A tryptophan, with its broad, flat indole ring, sits among the helical residues of this target, a DUF2383 domain-containing protein from Saccharospirillum. All structures and binding effects described here come from computation, not measurement.

Target: MSILRDEYGAALAGIHAHGLELIERYQDLIDQEVVSAPTESLLRRAIEARTAMLGRVEAMERARGELPQAGNQERALLKAISDWVQSRVNSEATLVQRLMEAEAQWRSEVNEAADLDWSDDEQDVLSQLVIHSDRFVEELRFLQSSL

Starting minibinder: MSESDRYREAKERLLEAVKQYAAGELSDEEFEKVLEKYEALADRFKNSEHRRILERALAQLRREREKLLAQ

Folding the sequences together gives this model.
């Protein structure tokens, strides 16, 4: 009998799935050419950094005996919501605002998970996710003031 | 049918409804009925993770629709 997913595994799966959906969303915006060059450059850097960070989250999942690929059932629904929102946004300023809100939601999920009793190394990964997201949001805010 | 099967089916049908709504194939009233249906179904799930994931998605759909309708 497989090990039942505990609160730690559930938190990691959610963070991982949501993080992957955000990467897809950022890449879609670039591919659709609906953002300015400064925003595109920022999104490309965010994709690269988050991809690396999610690799560390995946390692945590595997160390706990989780199967990351099997746990991504939430991702398709998140993607459909994202596609729906994206199809209705008419300006880069609004699009950037929605990205900041999405990042805030993801950051909140990571912070809630961080209240669990993680090892020092695991806590460091979660802390770096928050730091990365905060810096990305700050850069988005700066771009928004220029739109 | 197990709760796990019902959970998977609920996600699939909700996903289909979101795509239909985005394509203009469902009215606002029809989509509201879908949201109400799956909110009620989520309350019946015994597995707290199934309930939480579905409730989070439904709440996000309502927030985004509210923003779009306000513009």
């Amino acid at each position: 009998m497989s090990i039942l997913r505990d609160e730690y595994g559930a938190a990691l799966a959610g963070i991982h799935a949501h993080g992957l959906e955000l990467i897809e969303r950022y890449q879609d915006l670039i591919d659709q050419e609906v953002v300015s060059a400064p925003t595109e450059s920022l999104l490309r850097r965010a994709i690269e950094a988050r991809t690396a960070m999610l690799g560390r989250v995946e390692a945590m999942e595997r160390a706990r005996g989780e199967l990351p690929q099997a746990g991504n059932q939430e991702r398709a629904l998140l993607k459909a919501i994202s596609d729906w929102v994206q199809s209705r946004v008419n300006s880069e300023a609004t699009l950037v605002q929605r990205l900041m809100e999405a990042e805030a939601q993801w950051r909140s999920e990571v912070n809630e998970a961080a209240d669990l009793d993680w090892s020092d190394d695991e806590q460091d990964v979660l802390s770096q996710l928050v730091i990365h997201s905060d810096r990305f949001v700050e850069e988005l805010r700066f771009l928004q003031s220029s739109l | 049918m197990s709760e796990s099967d019902r959970y998977r089916e609920a996600k699939e049908r909700l996903l289909e409804a979101v795509k239909q709504y985005a394509a203009g194939e469902l009215s606002d009233e029809e989509f509201e009925k879908v949201l109400e249906k799956y909110e009620a179904l989520a309350d019946r799930f015994k597995n707290s993770e199934h309930r939480r994931i579905l409730e989070r998605a439904l709440a996000q759909l309502r927030r985004e629709r509210e923003k779009l309708l306000a513009q």

Every change is made in the binder. Each mutant is built from and compared with the reference, the best design so far.

## Mutant 1

Q: Which direction does predicted binding move with Arg52Val/Leu61Phe?

A: Nowhere; it stays about flat. These changes in the binder's third helix trade a positive charge for a small hydrophobic group and a leucine for an aromatic ring. Neither the start nor the mutant docks convincingly, and the start remains the reference.

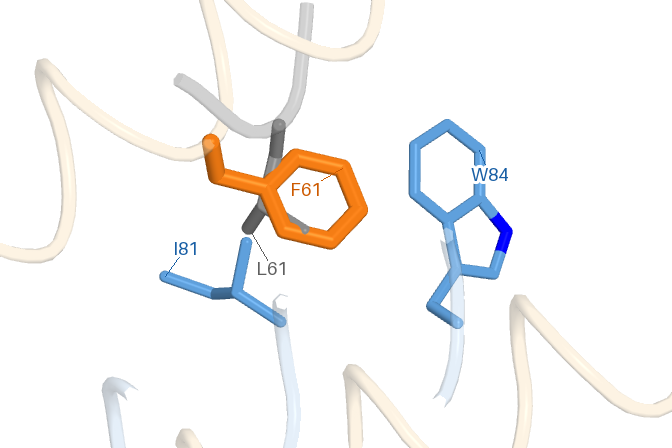
Leu61Phe is shown with target Ile81 and Trp84, with the old side chain gray, the new one orange and target residues blue. The close-ups each come from a single predicted structure, whose polar contacts are dashed; the text goes by what most predictions agree on, which may be fewer bonds.

## Mutant 2

Q: Up, down, or flat: predicted binding after Arg52Glu/Arg56Met/Lys67Arg?

A: Down. The third helix has one positive charge reversed, another removed and a third kept. With no dependable placement on the target, contacts cannot explain the decline.

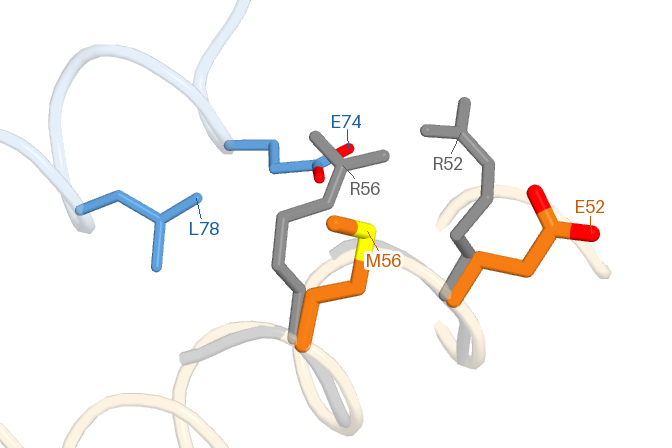
Arg56Met and Arg52Glu are shown with target Glu74 and Leu78, the old binder overlaid on the new pose.

## Mutant 3

Q: Is the Tyr21Ile mutant predicted to strengthen or weaken binding?

A: Predicted to weaken it. Isoleucine lacks the ring and hydroxyl of this first-helix tyrosine. Either might matter, but docking is too uncertain to say.

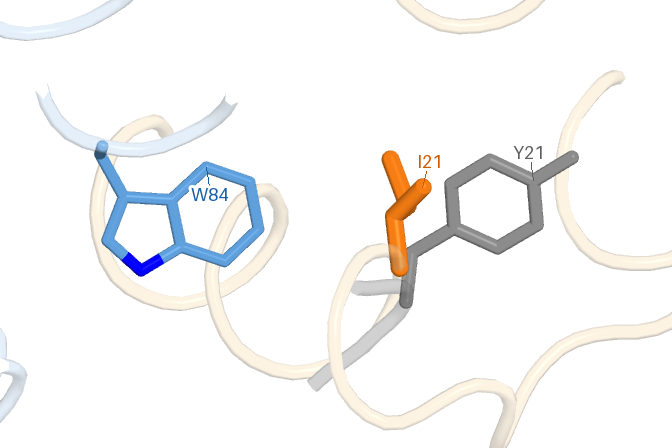
Tyr21Ile is shown with target Trp84, the old binder overlaid on the new pose.

## Mutant 4

Q: Which way does Leu15Ile move predicted binding?

A: Upward, and this mutant becomes the reference. The binder now has a credible pose, with Ile15 of its first helix resting against target Ala76 and Leu77. Isoleucine is the same size as leucine but branches nearer the backbone, a shape that may fit this nonpolar patch better.

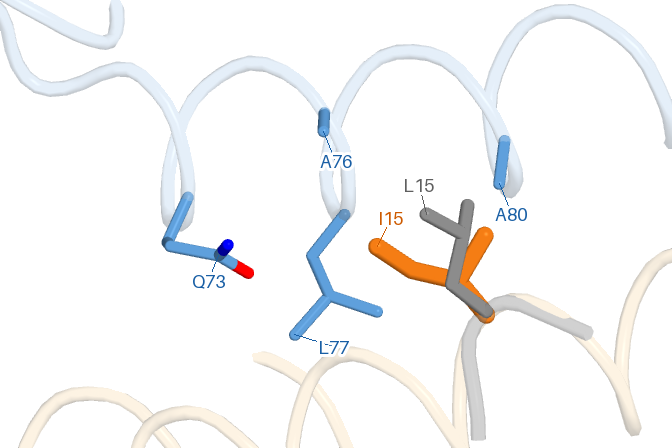
Leu15Ile is shown with target Gln73, Ala76, Leu77 and Ala80.

## Mutant 5

Q: Up, down, or flat: computed binding after Leu68Phe/Gln71Glu?

A: Up by a wide margin, and both changes enter the reference. Leu68, late in the third helix, meets only target Arg88, whereas the larger phenylalanine also reaches Trp84, Val85 and Arg98. At the binder's tip, Gln71 has no lasting partner, but negatively charged Glu71 forms a salt bridge with target Arg98.

Elsewhere, binder Val18 gains contact with target Trp84 and binder Glu49 pairs with target Arg5, while binder Glu12 loses its hydrogen bond to target Gln73. Added packing and charge pairing probably help, though neither change can be credited alone.

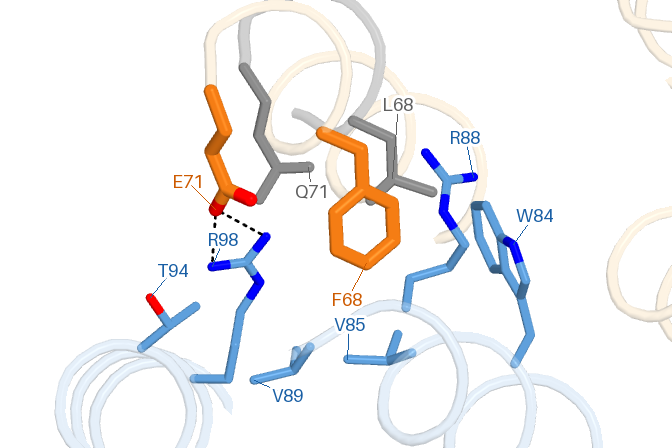
Leu68Phe and Gln71Glu are shown with target Trp84, Val85, Arg88 and Arg98.

## Mutant 6

Q: Is Ile15Leu/Arg56Met/Glu64Met expected to strengthen or weaken binding?

A: Expected to weaken it greatly, and the pose becomes unreliable. In the reference, Ile15 covers target Ala76, Leu77 and Ala80, Arg56 pairs with target Glu109 and Glu112, and Glu64 pairs with target Arg98. Uncharged methionines cannot form those salt bridges, and the return to Leu15 undoes an earlier gain. All three changes may contribute.

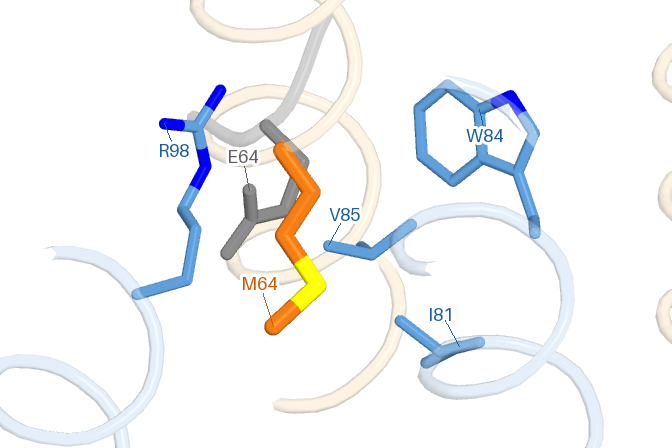
Glu64Met is shown with target Trp84, Val85 and Arg98, the mutant overlaid on the reference pose.

## Mutant 7

Q: Which direction does modelled binding move with Ala22Phe/Arg56Lys/Leu61Asp?

A: Steeply downward, leaving no trustworthy pose. Ala22 lies against target Trp84, where phenylalanine may not fit. Leu61 touches target Ile81 and Trp84, a costly place to bury aspartate's charge. Lys56 stays positive but has less reach than arginine. Their separate effects are unresolved.

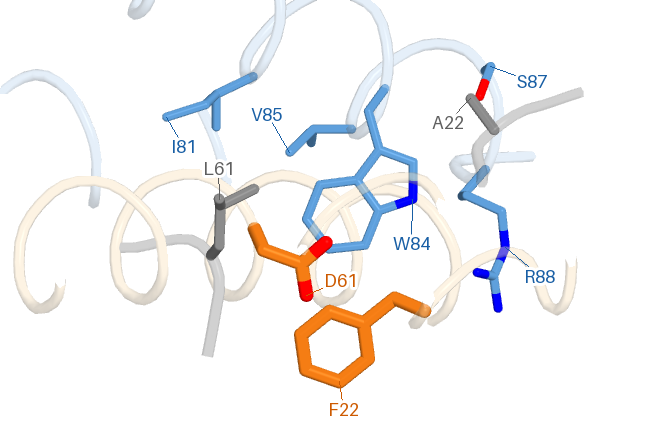
Ala22Phe and Leu61Asp are shown with target Ile81, Trp84 and Arg88, the mutant overlaid on the reference pose.

## Mutant 8

Q: Up, down, or flat: predicted binding after Arg65Asn/Glu71Gln?

A: Far down. Asn65 still touches target Trp84, as the longer arginine does, but neutral Gln71 gives up the salt bridge to target Arg98. Binder Phe68 also slips away from target Trp84, Val85 and Arg98. The two changes together seem to loosen this end of the binder.

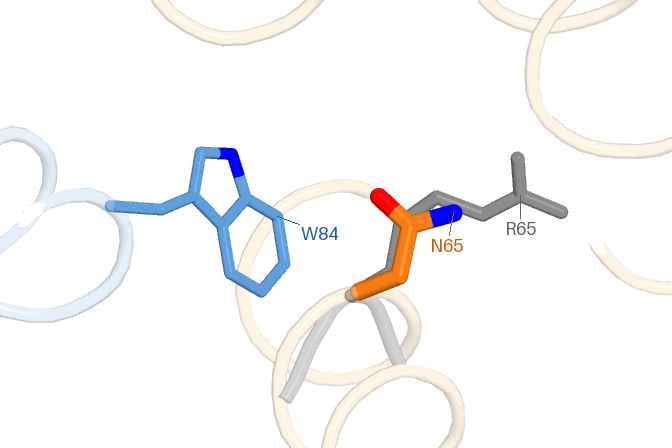
Arg65Asn is shown with target Trp84.

## Mutant 9

Q: Is the Glu64Asn mutant predicted to strengthen or weaken binding?

A: Predicted to weaken it severely, with docking no longer certain. Glu64, in the third helix, leans on target Trp84 and Val85 and pairs with target Arg98. Shorter, neutral asparagine would avoid repulsion from nearby target Glu101, but this lone change suggests that glutamate's reach and charge are worth much more.

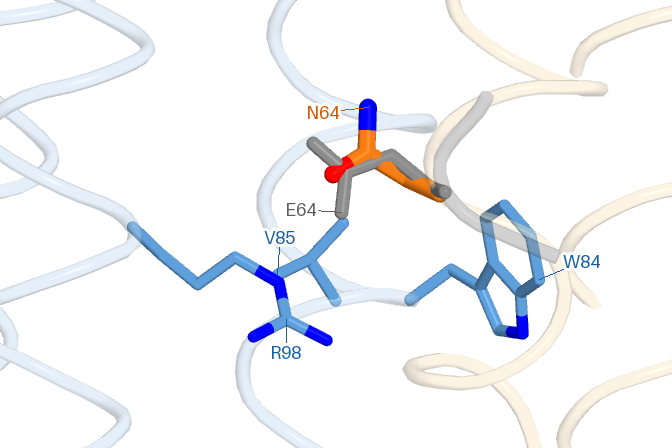
Glu64Asn is shown with target Trp84, Val85 and Arg98, the mutant overlaid on the reference pose.

## Mutant 10

Q: Which way does predicted binding move with Leu14Tyr/Tyr21Glu/Ile53Met?

A: Sharply downward, and the binder has no settled placement. In the reference, Leu14 meets target Leu77, Tyr21 meets target Trp84, and Ile53 meets target Glu74. Extra bulk at 14, a charge replacing the ring at 21, or a more flexible chain at 53 could each disturb the fit.

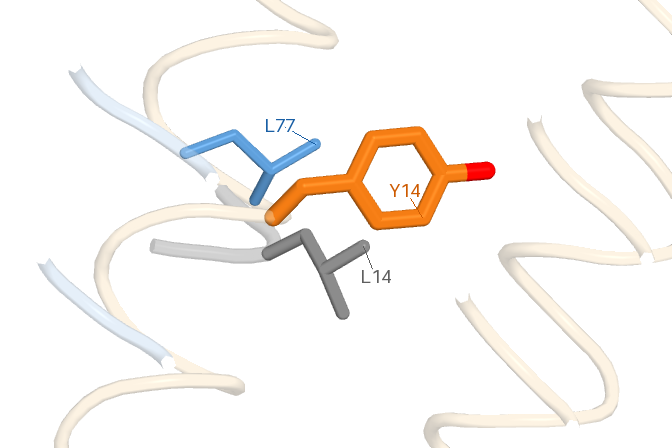
Leu14Tyr is shown with target Leu77, the mutant overlaid on the reference pose.

## Mutant 11

Q: Up, down, or flat: computed binding after Tyr7Lys/Tyr21Trp?

A: Down by a lot, without a reliable pose. Tyr7 only grazes target Gln73, while Tyr21 sits against target Trp84. Tryptophan keeps position 21 aromatic but may be too large, although losing Tyr7 could also matter.

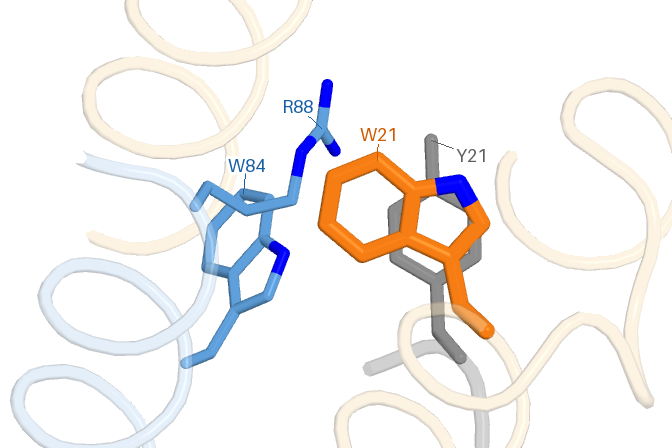
Tyr21Trp is shown with target Trp84 and Arg88, the mutant overlaid on the reference pose.

## Mutant 12

Q: Is Arg8Val/Leu61Trp predicted to strengthen or weaken binding?

A: Predicted to weaken it greatly, and docking becomes doubtful. Arg8 has no consistent target partner in the reference, so suspicion falls more on Trp61, which may crowd target Ile81 and Trp84 where leucine fits. Valine's poor helix-forming tendency could add to the cost.

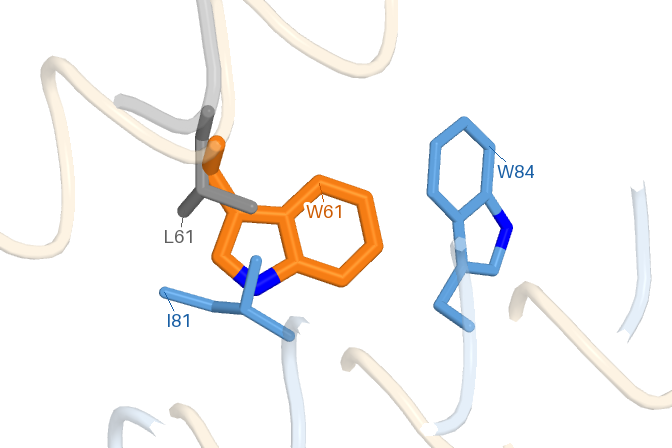
Leu61Trp is shown with target Ile81 and Trp84.

## Mutant 13

Q: Which direction does modelled binding move with Arg52His/Phe68Leu?

A: Far downward. Arg52 merely brushes target Ala10, and histidine holds no contact. The smaller Leu68 keeps target Arg88 but loses Trp84, Val85 and Arg98, and binder Arg65 also leaves Trp84. A new salt bridge from binder Glu64 to target Arg88 does not compensate. Reduced packing is a plausible cause, though His52 may share in it.

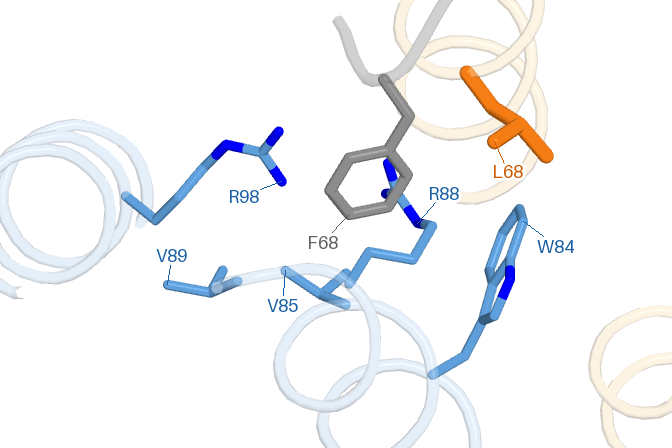
Phe68Leu is shown with target Trp84, Val85, Arg88 and Arg98.

## Mutant 14

Q: Up, down, or flat: predicted binding after Gln60Met?

A: Down, and substantially. Gln60, midway along the third helix, rests on target Ile81, while methionine contacts Leu78 instead. Binder Lys67 and Phe68 both lose touch with target Arg98. A nonpolar side chain looks suited to this surface, yet it appears to shift the helix unfavorably.

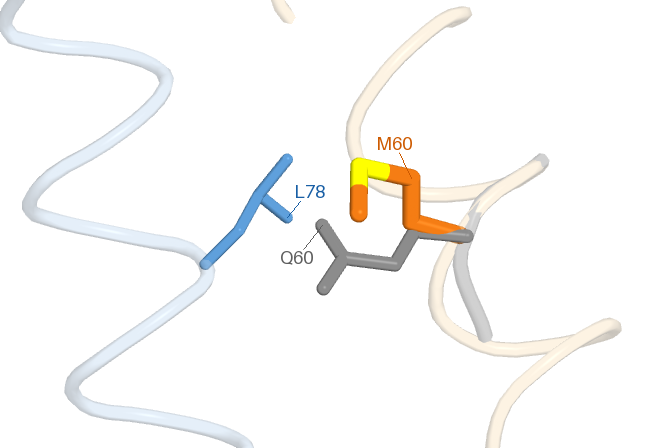
Gln60Met is shown with target Leu78, the old binder overlaid on the new pose.

## Mutant 15

Q: Is Glu49Asp/Ala57Lys/Leu61Ile expected to strengthen or weaken binding?

A: Expected to weaken it considerably. The shorter Asp49 loses the salt bridge to target Arg5 and touches Ala10 instead. Lys57 keeps alanine's contact with target Leu77, adds Leu78 and pairs with Glu74. Ile61 keeps target Ile81 but loses Trp84.

Binder Arg8 and Lys19 gain contacts, while Leu14, Ile15 and Ile53 lose some. The long lysine may wedge the helices out of position, but no change is tested alone.

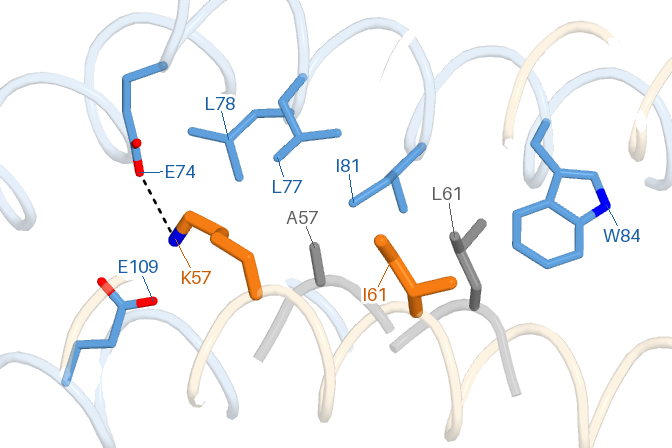
Ala57Lys and Leu61Ile are shown with target Glu74, Leu77, Ile81 and Trp84.

## Mutant 16

Q: Which way does computed binding move with Glu64Arg/Arg65Glu?

A: Strongly downward, with no convincing pose. Both original residues flank target Trp84. The swap preserves net charge but puts a positive side chain where Glu64 pairs with target Arg98. Repulsion there is a likely contributor, in keeping with the Glu64Asn result.

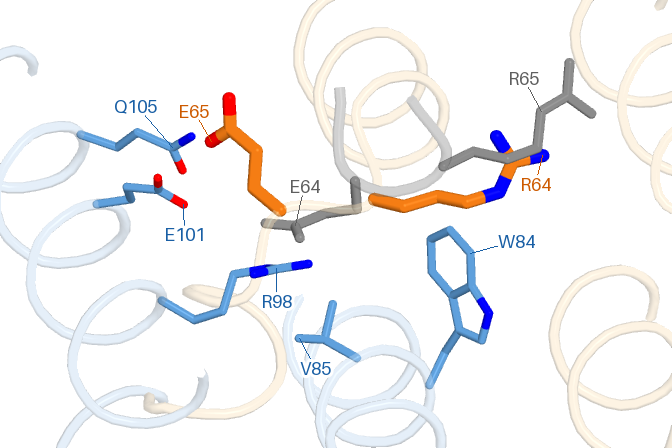
Glu64Arg and Arg65Glu are shown with target Trp84, Arg98 and Glu101, the mutant overlaid on the reference pose.

## Mutant 17

Q: Up, down, or flat: predicted binding after Lys11Val/Leu61Thr/Lys67Arg?

A: Up, and all three changes are kept. Val11 stays against target Gln73 without lysine's hydrogen bond. The smaller Thr61 retains target Trp84 but releases Ile81. Arg67, like lysine, pairs with target Glu101 and lies against the like-charged Arg98.

Binder Arg8 gains target Gln73 and binder Glu49 gains target Ala10, while Phe68 loses target Trp84, Val85 and Arg98. These contacts do not readily explain the improvement, and they caution against treating Phe68's wider reach as essential.

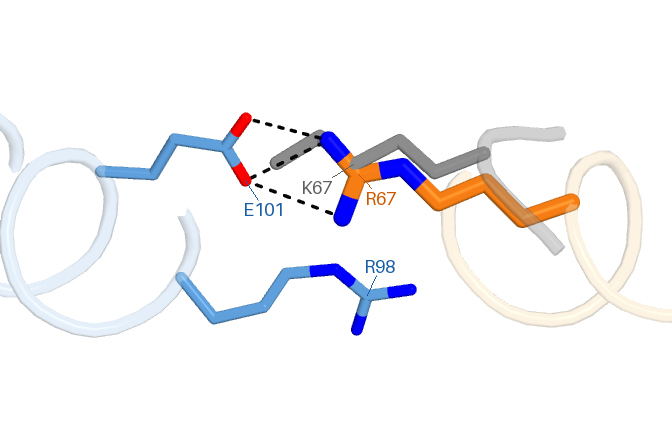
Lys67Arg is shown with target Arg98 and Glu101.

## What the predictions favor

Mutant 17 is the best design overall, with a confidently modelled interface and far better predicted binding than the start. It carries Lys11Val/Leu15Ile/Leu61Thr/Lys67Arg/Leu68Phe/Gln71Glu.

Final binder: MSESDRYREAVERLIEAVKQYAAGELSDEEFEKVLEKYEALADRFKNSEHRRILERALAQTRRERERFLAE

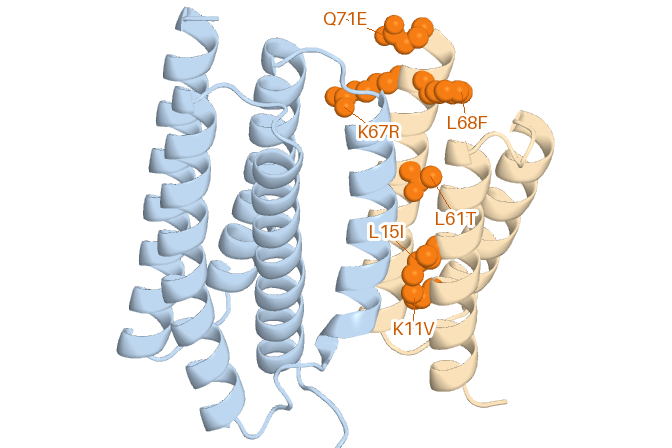
The final complex has the target in pale blue, the binder in pale orange and side chains that differ from the start as orange spheres.

The predictions favor surrounding target Trp84 with binder Val18, Tyr21 and Ala22 from the first helix and Thr61, Glu64 and Arg65 from the third. Nearby, they favor isoleucine at 15 against target Ala76, Leu77 and Ala80, and glutamine at 60 against target Ile81. Single changes support Ile15, Tyr21, Gln60 and Glu64; other preferences rest on combined changes or contacts.

Around this center they favor complementary charges: binder Glu64 with target Arg98, Glu49 with target Arg5, Arg56 with target Glu112, and Arg67 with target Glu101. Phe68 and Glu71 help as a pair, although in the final model Phe68 meets only target Arg88 and Glu71 has no steady partner.

The predictions argue against removing or reversing the charge at binder position 64 and against methionine at 60. More tentatively, they discourage bulky replacements at 14, 21, 22, 57 and 61, and negative charge at 21 or 61 beside target Trp84.